Scientist: The target is an HTH arsR-type domain-containing protein from Alphaproteobacteria: MGVSDFMLENAGEASEFLKPLTHPLRLVILCRLLEGEANVGELEHVSGAPQAVVSKQLANLRAAGLVDFRRDGREIYYTLSHARTRRILLVLYEEFCEECR

The starting antibody Fv, with heavy (HC) and light (LC) chains each numbered sequentially, is: VH: QVQLVQSGAEVKKPGASVKVSCKASGYTSTNYYMNWVRQAPRQGLEWMGMIYFGNGDTRYAQKFKDRVTMTRDTSTSTVYMELSSLRSEDTAVYYCARAHVWFVISTIHYWGQGTLVTVSS VL: DIVMTQTPLSLSVTPGQPASISCRSSESHPENSFIVKLYWYLHKPGQPPQLLIYLADNRRSGVPDRFSGSGSGTDFTLKISRVEAEDVGVYYCMQELNGIYTFGGGTKVEIK

Predicted complex (target, then binder):
């Protein structure tokens, strides 16, 4: 029983999308961005992580195409760049909320 | 299977205080807010405030800020709401309402049966 | 601070007919927010309130598909495609903004 080329390609695409989502700090950042844009200071506050760590994770999320940013003077504000991310995070919410059922 | 059971009805005089309890039973985590919502006769629902059960942090509606105190007892899985300096306008049914917290989402799913507090001379 | 205005105050509906309830907030969620913390509750006589819709347009598990929520910014709507006898009660919208919860004034739904 072999795996077809299209199944492996689909698995690769899904895996690359999910990979950024499996890190706890990146989940915190993405979930905070559901509420709207945030600068690095706000993301430090919600995560409890130092600026350098948060900035590194934001760079990773940007490289993965999951966050975007805008400049407002000297401040940089990050936002979610994919509706797919919102949908996946909401599915996680539903699955981890036993009370919702 | 989670149930919220509130203490019984109370009759109070103006100027007194009332303390209503709300006990959670069944399988419950500590990662939740307990909200208090009241309904005066022929009125709508009114949010009073909430307490995070995990650490006891509170947030109160501005209207009640100076008169309401919410506390919790982790050993009995019970939350208390105390309202002081009662007036006749405080006559209402008081509900505890539990919100599951997941990151930035806090959705009220379970409600207690309600406690009638009557303030009359 | 935040005011939630519901219209109409009451509805009397023939069974099987649609109903629509409007909710307007004095403040909106940020424009770049991917979620809107707006909820719909039904308060039936003799029961505590029950959640119908969360985050503006998501039905709680077990809520019939004749219920739907929509809206954004400051204007939100709950629709019931075909009202049934069990839908009688008072419907409330509720918004959470910056950790503060605000209920609308309620809309009473009755069957003719």
């Amino acid at each position: 029983m072999g795996v077809s080329d299209f199944m492996l390609e689909n698995a690769g695409e899904a895996s690359e999308f999910l990979k950024p989502l499996t890190h706890p700090l990146r989940l915190v950042i993405l979930c905070r961005l559901l509420e709207g844009e945030a600068n690095v200071g706000e993301l430090e506050h919600v995560s409890g992580a130092p600026q350098a760590v948060v900035s590194k994770q934001l760079a990773n999320l940007r490289a993965a195409g999951l966050v975007d940013f805008r400049r407002d003077g000297r401040e940089i504000y990050y936002t979610l760049s994919h509706a797919r991310t919102r949908r996946i995070l909401l599915v996680l919410y539903e699955e981890f909320c036993e009370e919702c059922r | 299977q989670v149930q919220l059971v509130q203490s019984g009805a109370e009759v109070k005089k103006p100027g007194a205080s009332v303390k209503v309890s709300c006990k959670a039973s069944g399988y419950t985590s500590t990662n939740y807010y307990m909200n208090w919502v009241r309904q005066a006769p022929r009125q709508g629902l009114e949010w009073m405030g909430m307490i995070y059960f995990g650490n006891g942090d509170t947030r109160y509606a501005q209207k009640f800020k100076d008169r309401v105190t919410m506390t919790r007892d982790t050993s009995t899985s019970t939350v208390y709401m105390e309202l002081s300096s009662l007036r006749s306008e405080d006559t209402a049914v008081y509900y505890c309402a539990r919100a599951h917290v997941w990151f930035v989402i806090s959705t009220i799913h379970y409600w207690g049966q309600g406690t009638l507090v009557t303030v009359s001379s | 601070d935040i005011v939630m205005t519901q219209t109409p105050l009451s509805l009397s509906v023939t069974p099987g007919q649609p109903a629509s309830i409007s909710c307007r907030s004095s403040e909106s969620h940020p424009e770049n927010s991917f979620i809107v913390k707006l909820y719909w509750y039904l308060h039936k006589p003799g029961q505590p309130p029950q959640l119908l819709i969360y985050l503006a347009d998501n039905r709680r598990s077990g809520v019939p598909d004749r219920f739907s929520g929509s809206g954004s910014g400051t204007d939100f709507t709950l629709k019931i495609s075909r009202v049934e006898a069990e839908d009688v009660g008072v419907y409330y919208c509720m918004q959470e903004l910056n950790g503060i919860y605000t209920f609308g004034g309620g809309t009473k739904v009755e069957i003719k």

Every structure and binding outcome here is computed, not measured.

Good or bad for binding: LC N32→T + LC F34→L?

Colleague: Good, by prediction, so this mutant becomes the parent. Threonine keeps the hydrogen bond to target E37's backbone, but gives up E37's side chain and T79. Leucine, like phenylalanine, lies against target L34, L80 and R86, and its backbone gains a hydrogen bond to R86. Either substitution could be responsible.

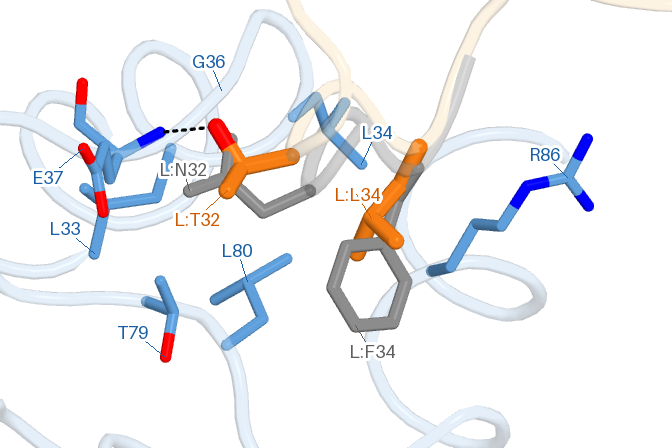
LC N32→T + LC F34→L, old side chains gray and new orange, with target residues including L34, E37 and R86 in blue. Here and below, any dashes link polar atoms that lie close in one sampled model; some don't hold up in repeat predictions, and the text doesn't count them.

Scientist: Is the LC H29→F + LC T32→S mutant a stronger binder?

Colleague: No, it's predicted to bind about as well, and the parent stays. Neither residue at LC 29 touches the target consistently, and serine reproduces threonine's contacts with target G36 and E37, suggesting the methyl is dispensable.

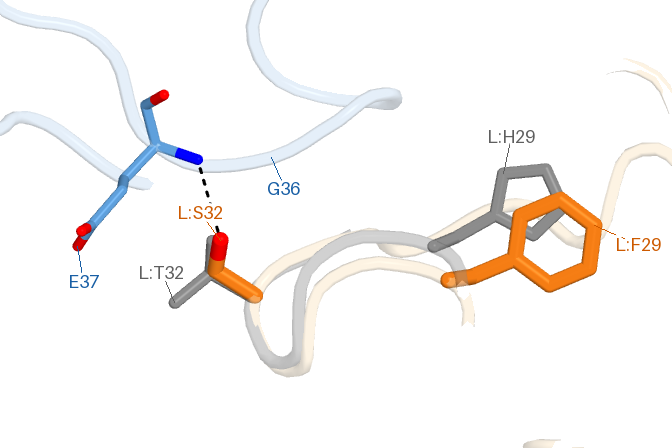
LC H29→F + LC T32→S, with target G36 and E37.

Scientist: Does HC H100→V + LC T32→N do anything to binding at all?

Colleague: Yes, it weakens predicted binding. Valine's side chain cannot make histidine's hydrogen bond to the target F96 backbone. Asparagine recovers its original contacts, so that lost bond is a plausible cause, though not an isolated one.

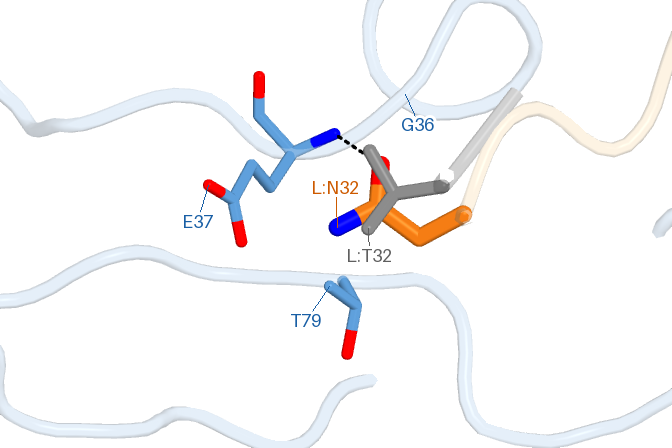
LC T32→N, with target G36, E37 and T79.

Scientist: How is the thermodynamic favourability of binding affected by HC I105→H + LC T32→K?

Colleague: It's predicted to fall sharply. Histidine trades isoleucine's hydrophobic contact with target Y93 for contacts around C31, L34 and E35, including two hydrogen bonds. Lysine lets go of target G36 and E37, touching only T79. The new bonds apparently cannot compensate.

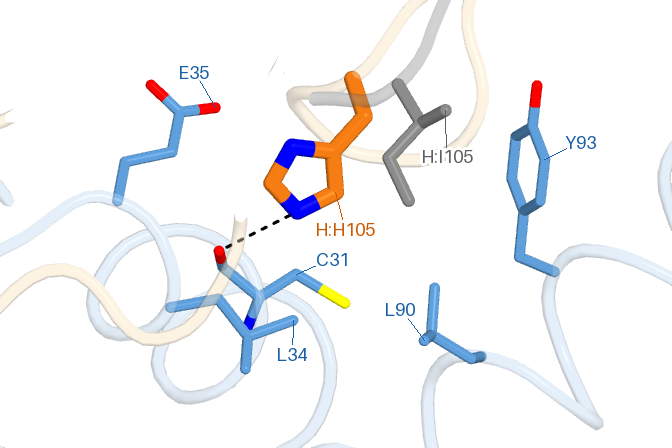
HC I105→H, with target C31, L34, E35 and Y93.

Scientist: Tell me whether HC H100→Y + LC V36→D affects binding.

Colleague: It seems to: modelled binding improves, making this the parent. The contacts don't explain why. Here tyrosine keeps only target C97, dropping histidine's F96 bond and E99 contact, while LC 36 has no stable partner on the target before or after.

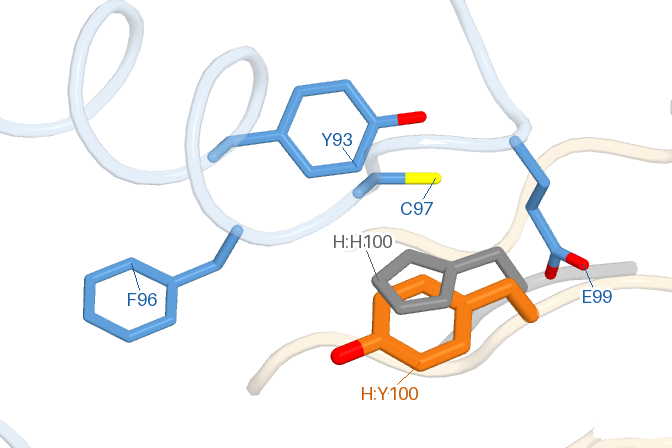
HC H100→Y, with target F96, C97 and E99.

Scientist: Is HC Y100→H + LC T32→L good or bad for binding?

Colleague: Bad, in the predictions. Histidine regains target F96 and E99, but leucine, lacking threonine's hydroxyl, loses the target E37 backbone bond and the G36 contact. That loss, tyrosine's removal, or both may be the cost.

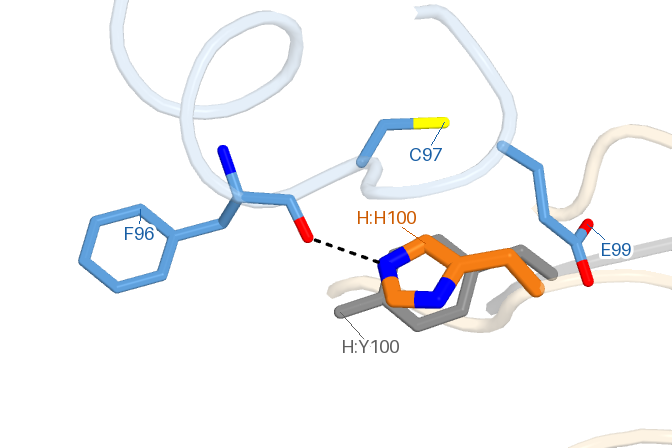
HC Y100→H, with target F96, C97 and E99.

Scientist: Does HC W102→L + LC L55→Y make a stronger binder?

Colleague: No, a weaker one is predicted. Tryptophan spans target C31, L89, L92 and Y93; leucine instead meets Y93, F96 and C97, and neighbouring HC F103 leaves target L27 and V28. The new tyrosine rests against target L90, but probably cannot offset losing the large ring.

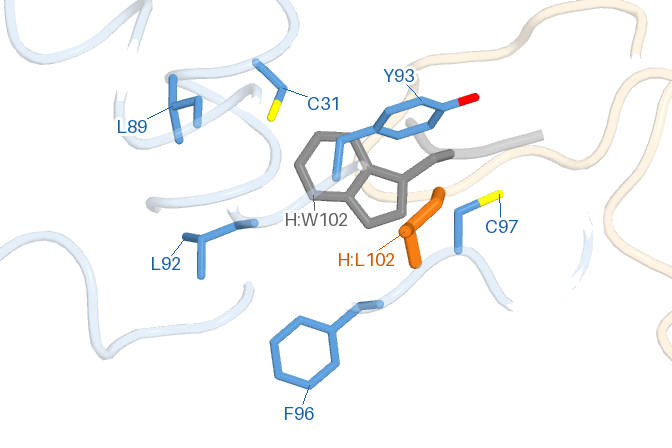
HC W102→L, with target C31, L92, Y93 and F96.

Scientist: Does LC I35→M + LC Y54→P change binding at all?

Colleague: Yes, it's expected to weaken it. Methionine still touches target L34, but proline only grazes target Y93 and loses tyrosine's hydrogen bond to E94. LC N58 picks up a bond to that glutamate, seemingly an insufficient replacement.

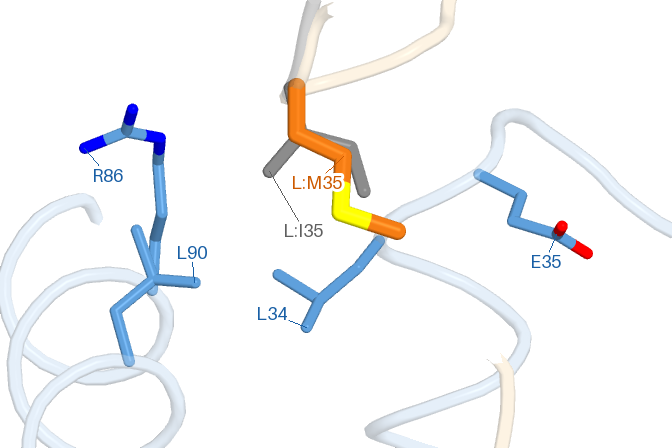
LC I35→M, with target L34, E35, R86 and L90.

Scientist: What happens to the favourability of binding with LC H29→F + LC E31→P?

Colleague: It goes up in the predictions, and this becomes the parent. Neither position steadily contacts the target, before or after. Nearby, LC I35 regains a backbone hydrogen bond with target L34, while LC S33 comes off target E35. Phenylalanine appeared earlier in a neutral pair, so proline may be helping by stiffening the loop, although no mutant tests it alone.

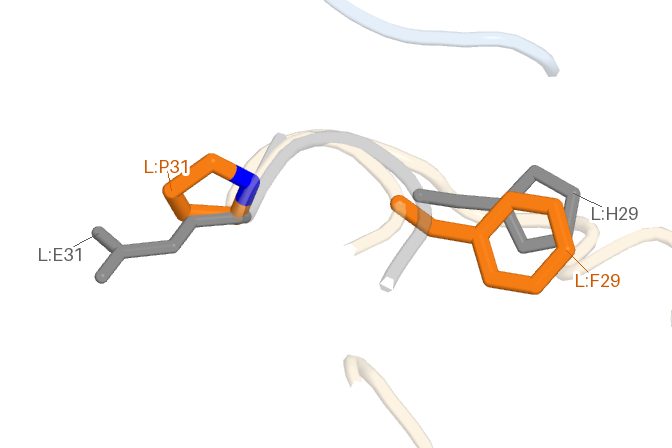
LC H29→F + LC E31→P, with no target residue near enough to show.

Scientist: Tell me whether HC Y100→V + LC T32→N affects how the antibody binds.

Colleague: It seems to: predicted binding weakens greatly. In this parent, tyrosine contacts target F96, C97 and E99 and hydrogen-bonds to F96's backbone. Valine loses F96 entirely, and this time asparagine loses target E37, so two anchors appear to go together.

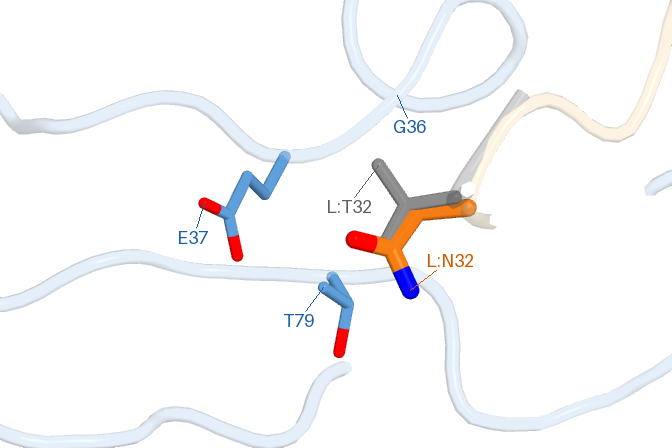
LC T32→N, with target G36, E37 and T79.

Scientist: Good or bad: HC Y100→V + HC T107→I?

Colleague: Very bad for computed binding. Valine again forfeits target F96. Isoleucine touches target Y93 but lacks the hydroxyl with which threonine bonds to it, and LC Y54 also slips off that ring. Losing both hydrogen bonds probably contributes.

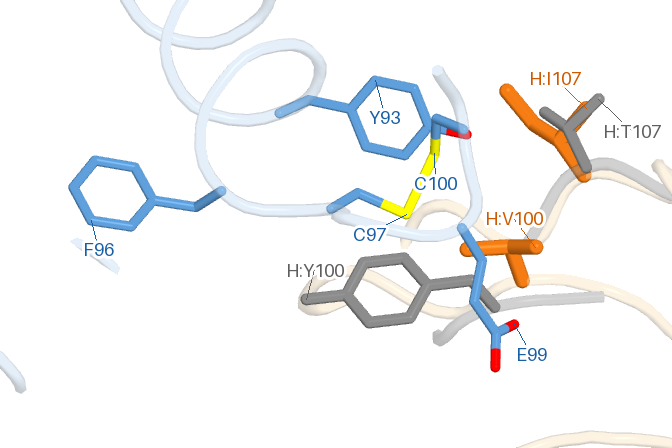
HC Y100→V + HC T107→I, with target Y93, F96 and E99.

Scientist: Is the LC I35→T + LC Y54→A mutant a stronger binder?

Colleague: No, it's predicted to be weaker. Threonine adds a hydrogen bond to target L34's backbone but leaves E35. Alanine reaches neither of tyrosine's partners, target Y93 and E94. LC L34 also loses some packing, so the cost may be shared.

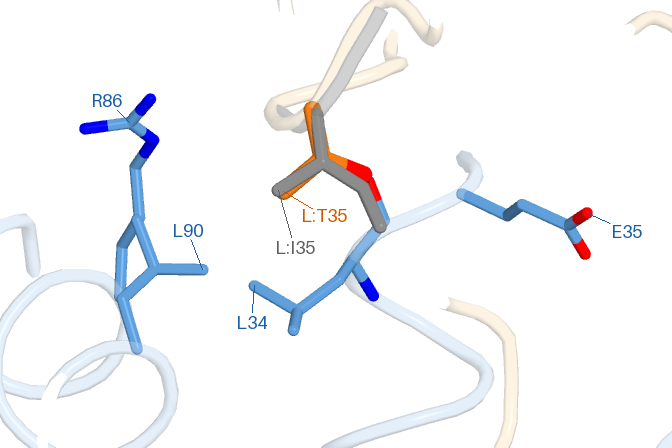
LC I35→T, with target L34 and E35.

Scientist: Does LC I35→Y + LC K37→R do anything to binding?

Colleague: Yes, it weakens modelled binding severely. Arginine preserves lysine's salt bridge to target E35, while tyrosine loses isoleucine's E35 contact and backbone bond with target L34. The ring may be too bulky here, though arginine could also contribute.

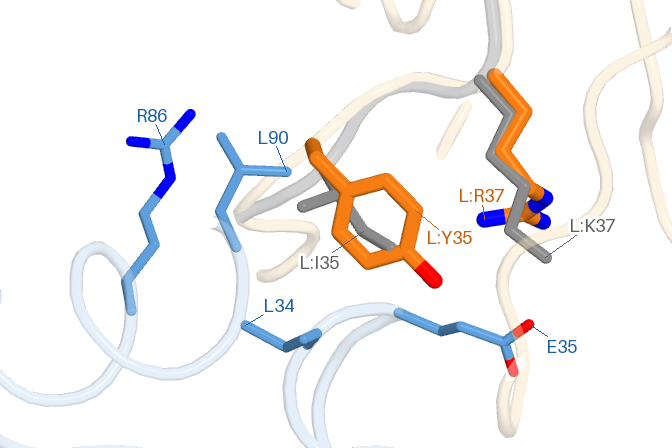
LC I35→Y + LC K37→R, with target L34 and E35.

Scientist: How does LC T32→H + LC I35→Y affect the favourability of binding?

Colleague: It's computed to drop steeply. Histidine loses target G36 and the E37 backbone bond. Tyrosine now keeps the backbone pairing and adds hydrogen bonds to the backbones of target R86 and L90, but leaves E35, and LC L34 stops packing against target L34. Larger side chains may distort this loop's fit despite making new contacts.

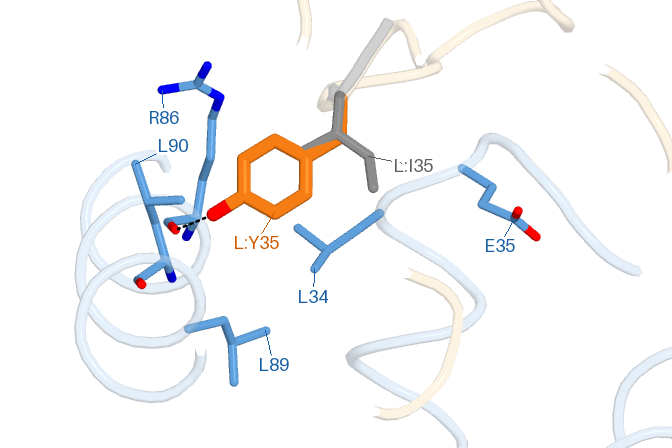
LC I35→Y, with target L34, E35, R86 and L90.

Scientist: Tell me whether HC Y100→P + HC T107→I affects binding.

Colleague: Apparently so: predicted binding weakens. Proline touches target E99 and C100, abandoning F96 and C97, and isoleucine again loses the target Y93 bond. HC H109 now bonds to that tyrosine, perhaps softening the loss.

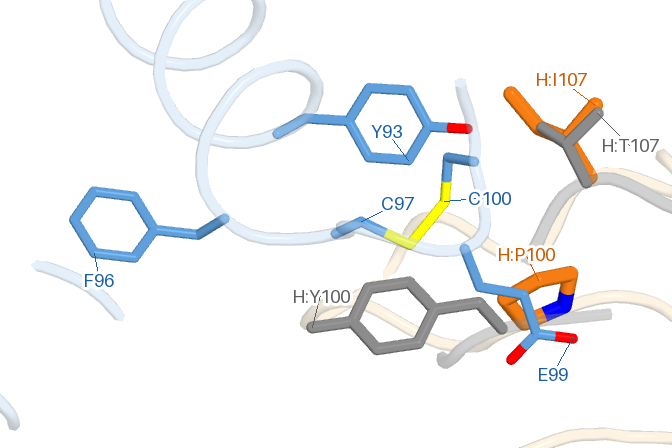
HC Y100→P + HC T107→I, with target Y93, F96, E99 and C100.

Scientist: Good or bad for binding: HC T107→S + LC L34→D?

Colleague: Bad, as modelled. Serine retains the target Y93 bond. Aspartate keeps leucine's backbone bonds but no longer packs against target R86, which forms a salt bridge with LC D57. A carboxylate probably suits the hydrophobic patch at target L34 and L80 poorly.

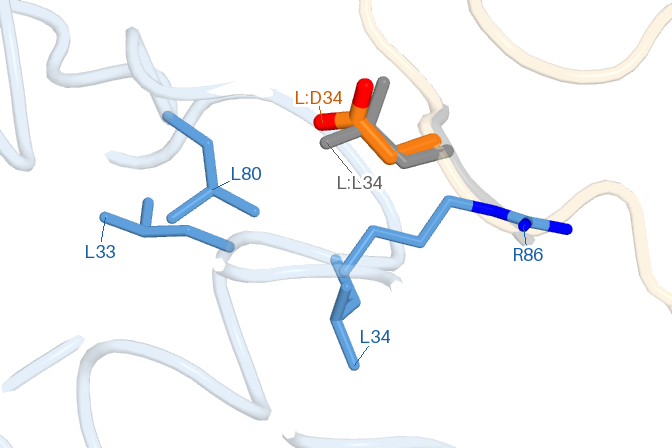
LC L34→D, with target L34, L80 and R86.

Scientist: Is HC V104→H + LC L34→D a stronger binder?

Colleague: No, it's predicted to be much weaker. Histidine exchanges valine's contact with target C31 for R32, and aspartate loses packing against both target L80 and R86. Removing hydrophobic contact from both chains may explain the large drop.

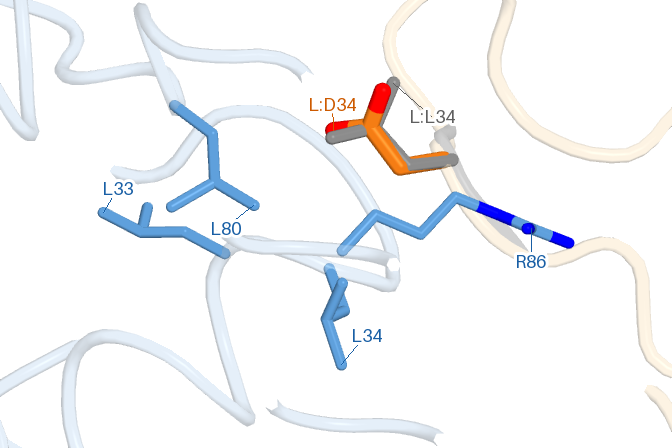
LC L34→D, with target L33, L34, L80 and R86.

Scientist: Which design is best overall?

Colleague: The last parent, carrying HC H100→Y + LC H29→F + LC E31→P + LC N32→T + LC F34→L + LC V36→D, is predicted to bind far better than the start. Its sequence is: VH: QVQLVQSGAEVKKPGASVKVSCKASGYTSTNYYMNWVRQAPRQGLEWMGMIYFGNGDTRYAQKFKDRVTMTRDTSTSTVYMELSSLRSEDTAVYYCARAYVWFVISTIHYWGQGTLVTVSS VL: DIVMTQTPLSLSVTPGQPASISCRSSESFPPTSLIDKLYWYLHKPGQPPQLLIYLADNRRSGVPDRFSGSGSGTDFTLKISRVEAEDVGVYYCMQELNGIYTFGGGTKVEIK

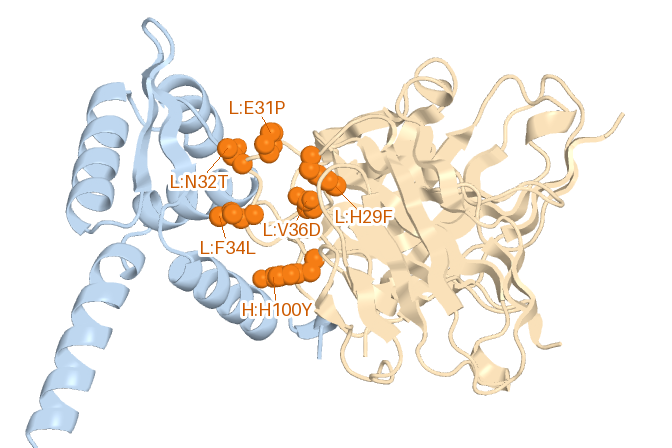
The final complex, target pale blue and binder pale orange, with substituted side chains as orange spheres.

Scientist: What does this target want from a binder?

Colleague: Substitutions come in pairs, so individual preferences are inferences. On the heavy chain, the predictions favour aromatic and hydrophobic side chains at HC W102, F103, V104 and I105, covering the target helices around C31 and Y93. They also favour tyrosine at HC 100 against target F96, and a hydroxyl at HC 107 for target Y93.

On the light chain, they favour a small hydroxyl residue at LC 32 for target E37's backbone, aliphatic residues at LC 34 and 35 with their backbones bonded to target L34, and tyrosine at LC 54 for target Y93 and E94. Proline at LC 31 may support the loop. The best design also keeps salt bridges from HC R98 to target E99 and from LC K37 to target E35.

The predictions argue against bulk at LC 32, tyrosine at LC 35, aspartate at LC 34, histidine at HC 104 or 105, valine or proline at HC 100, and shrinking HC W102 or LC Y54, even when new hydrogen bonds form along the way.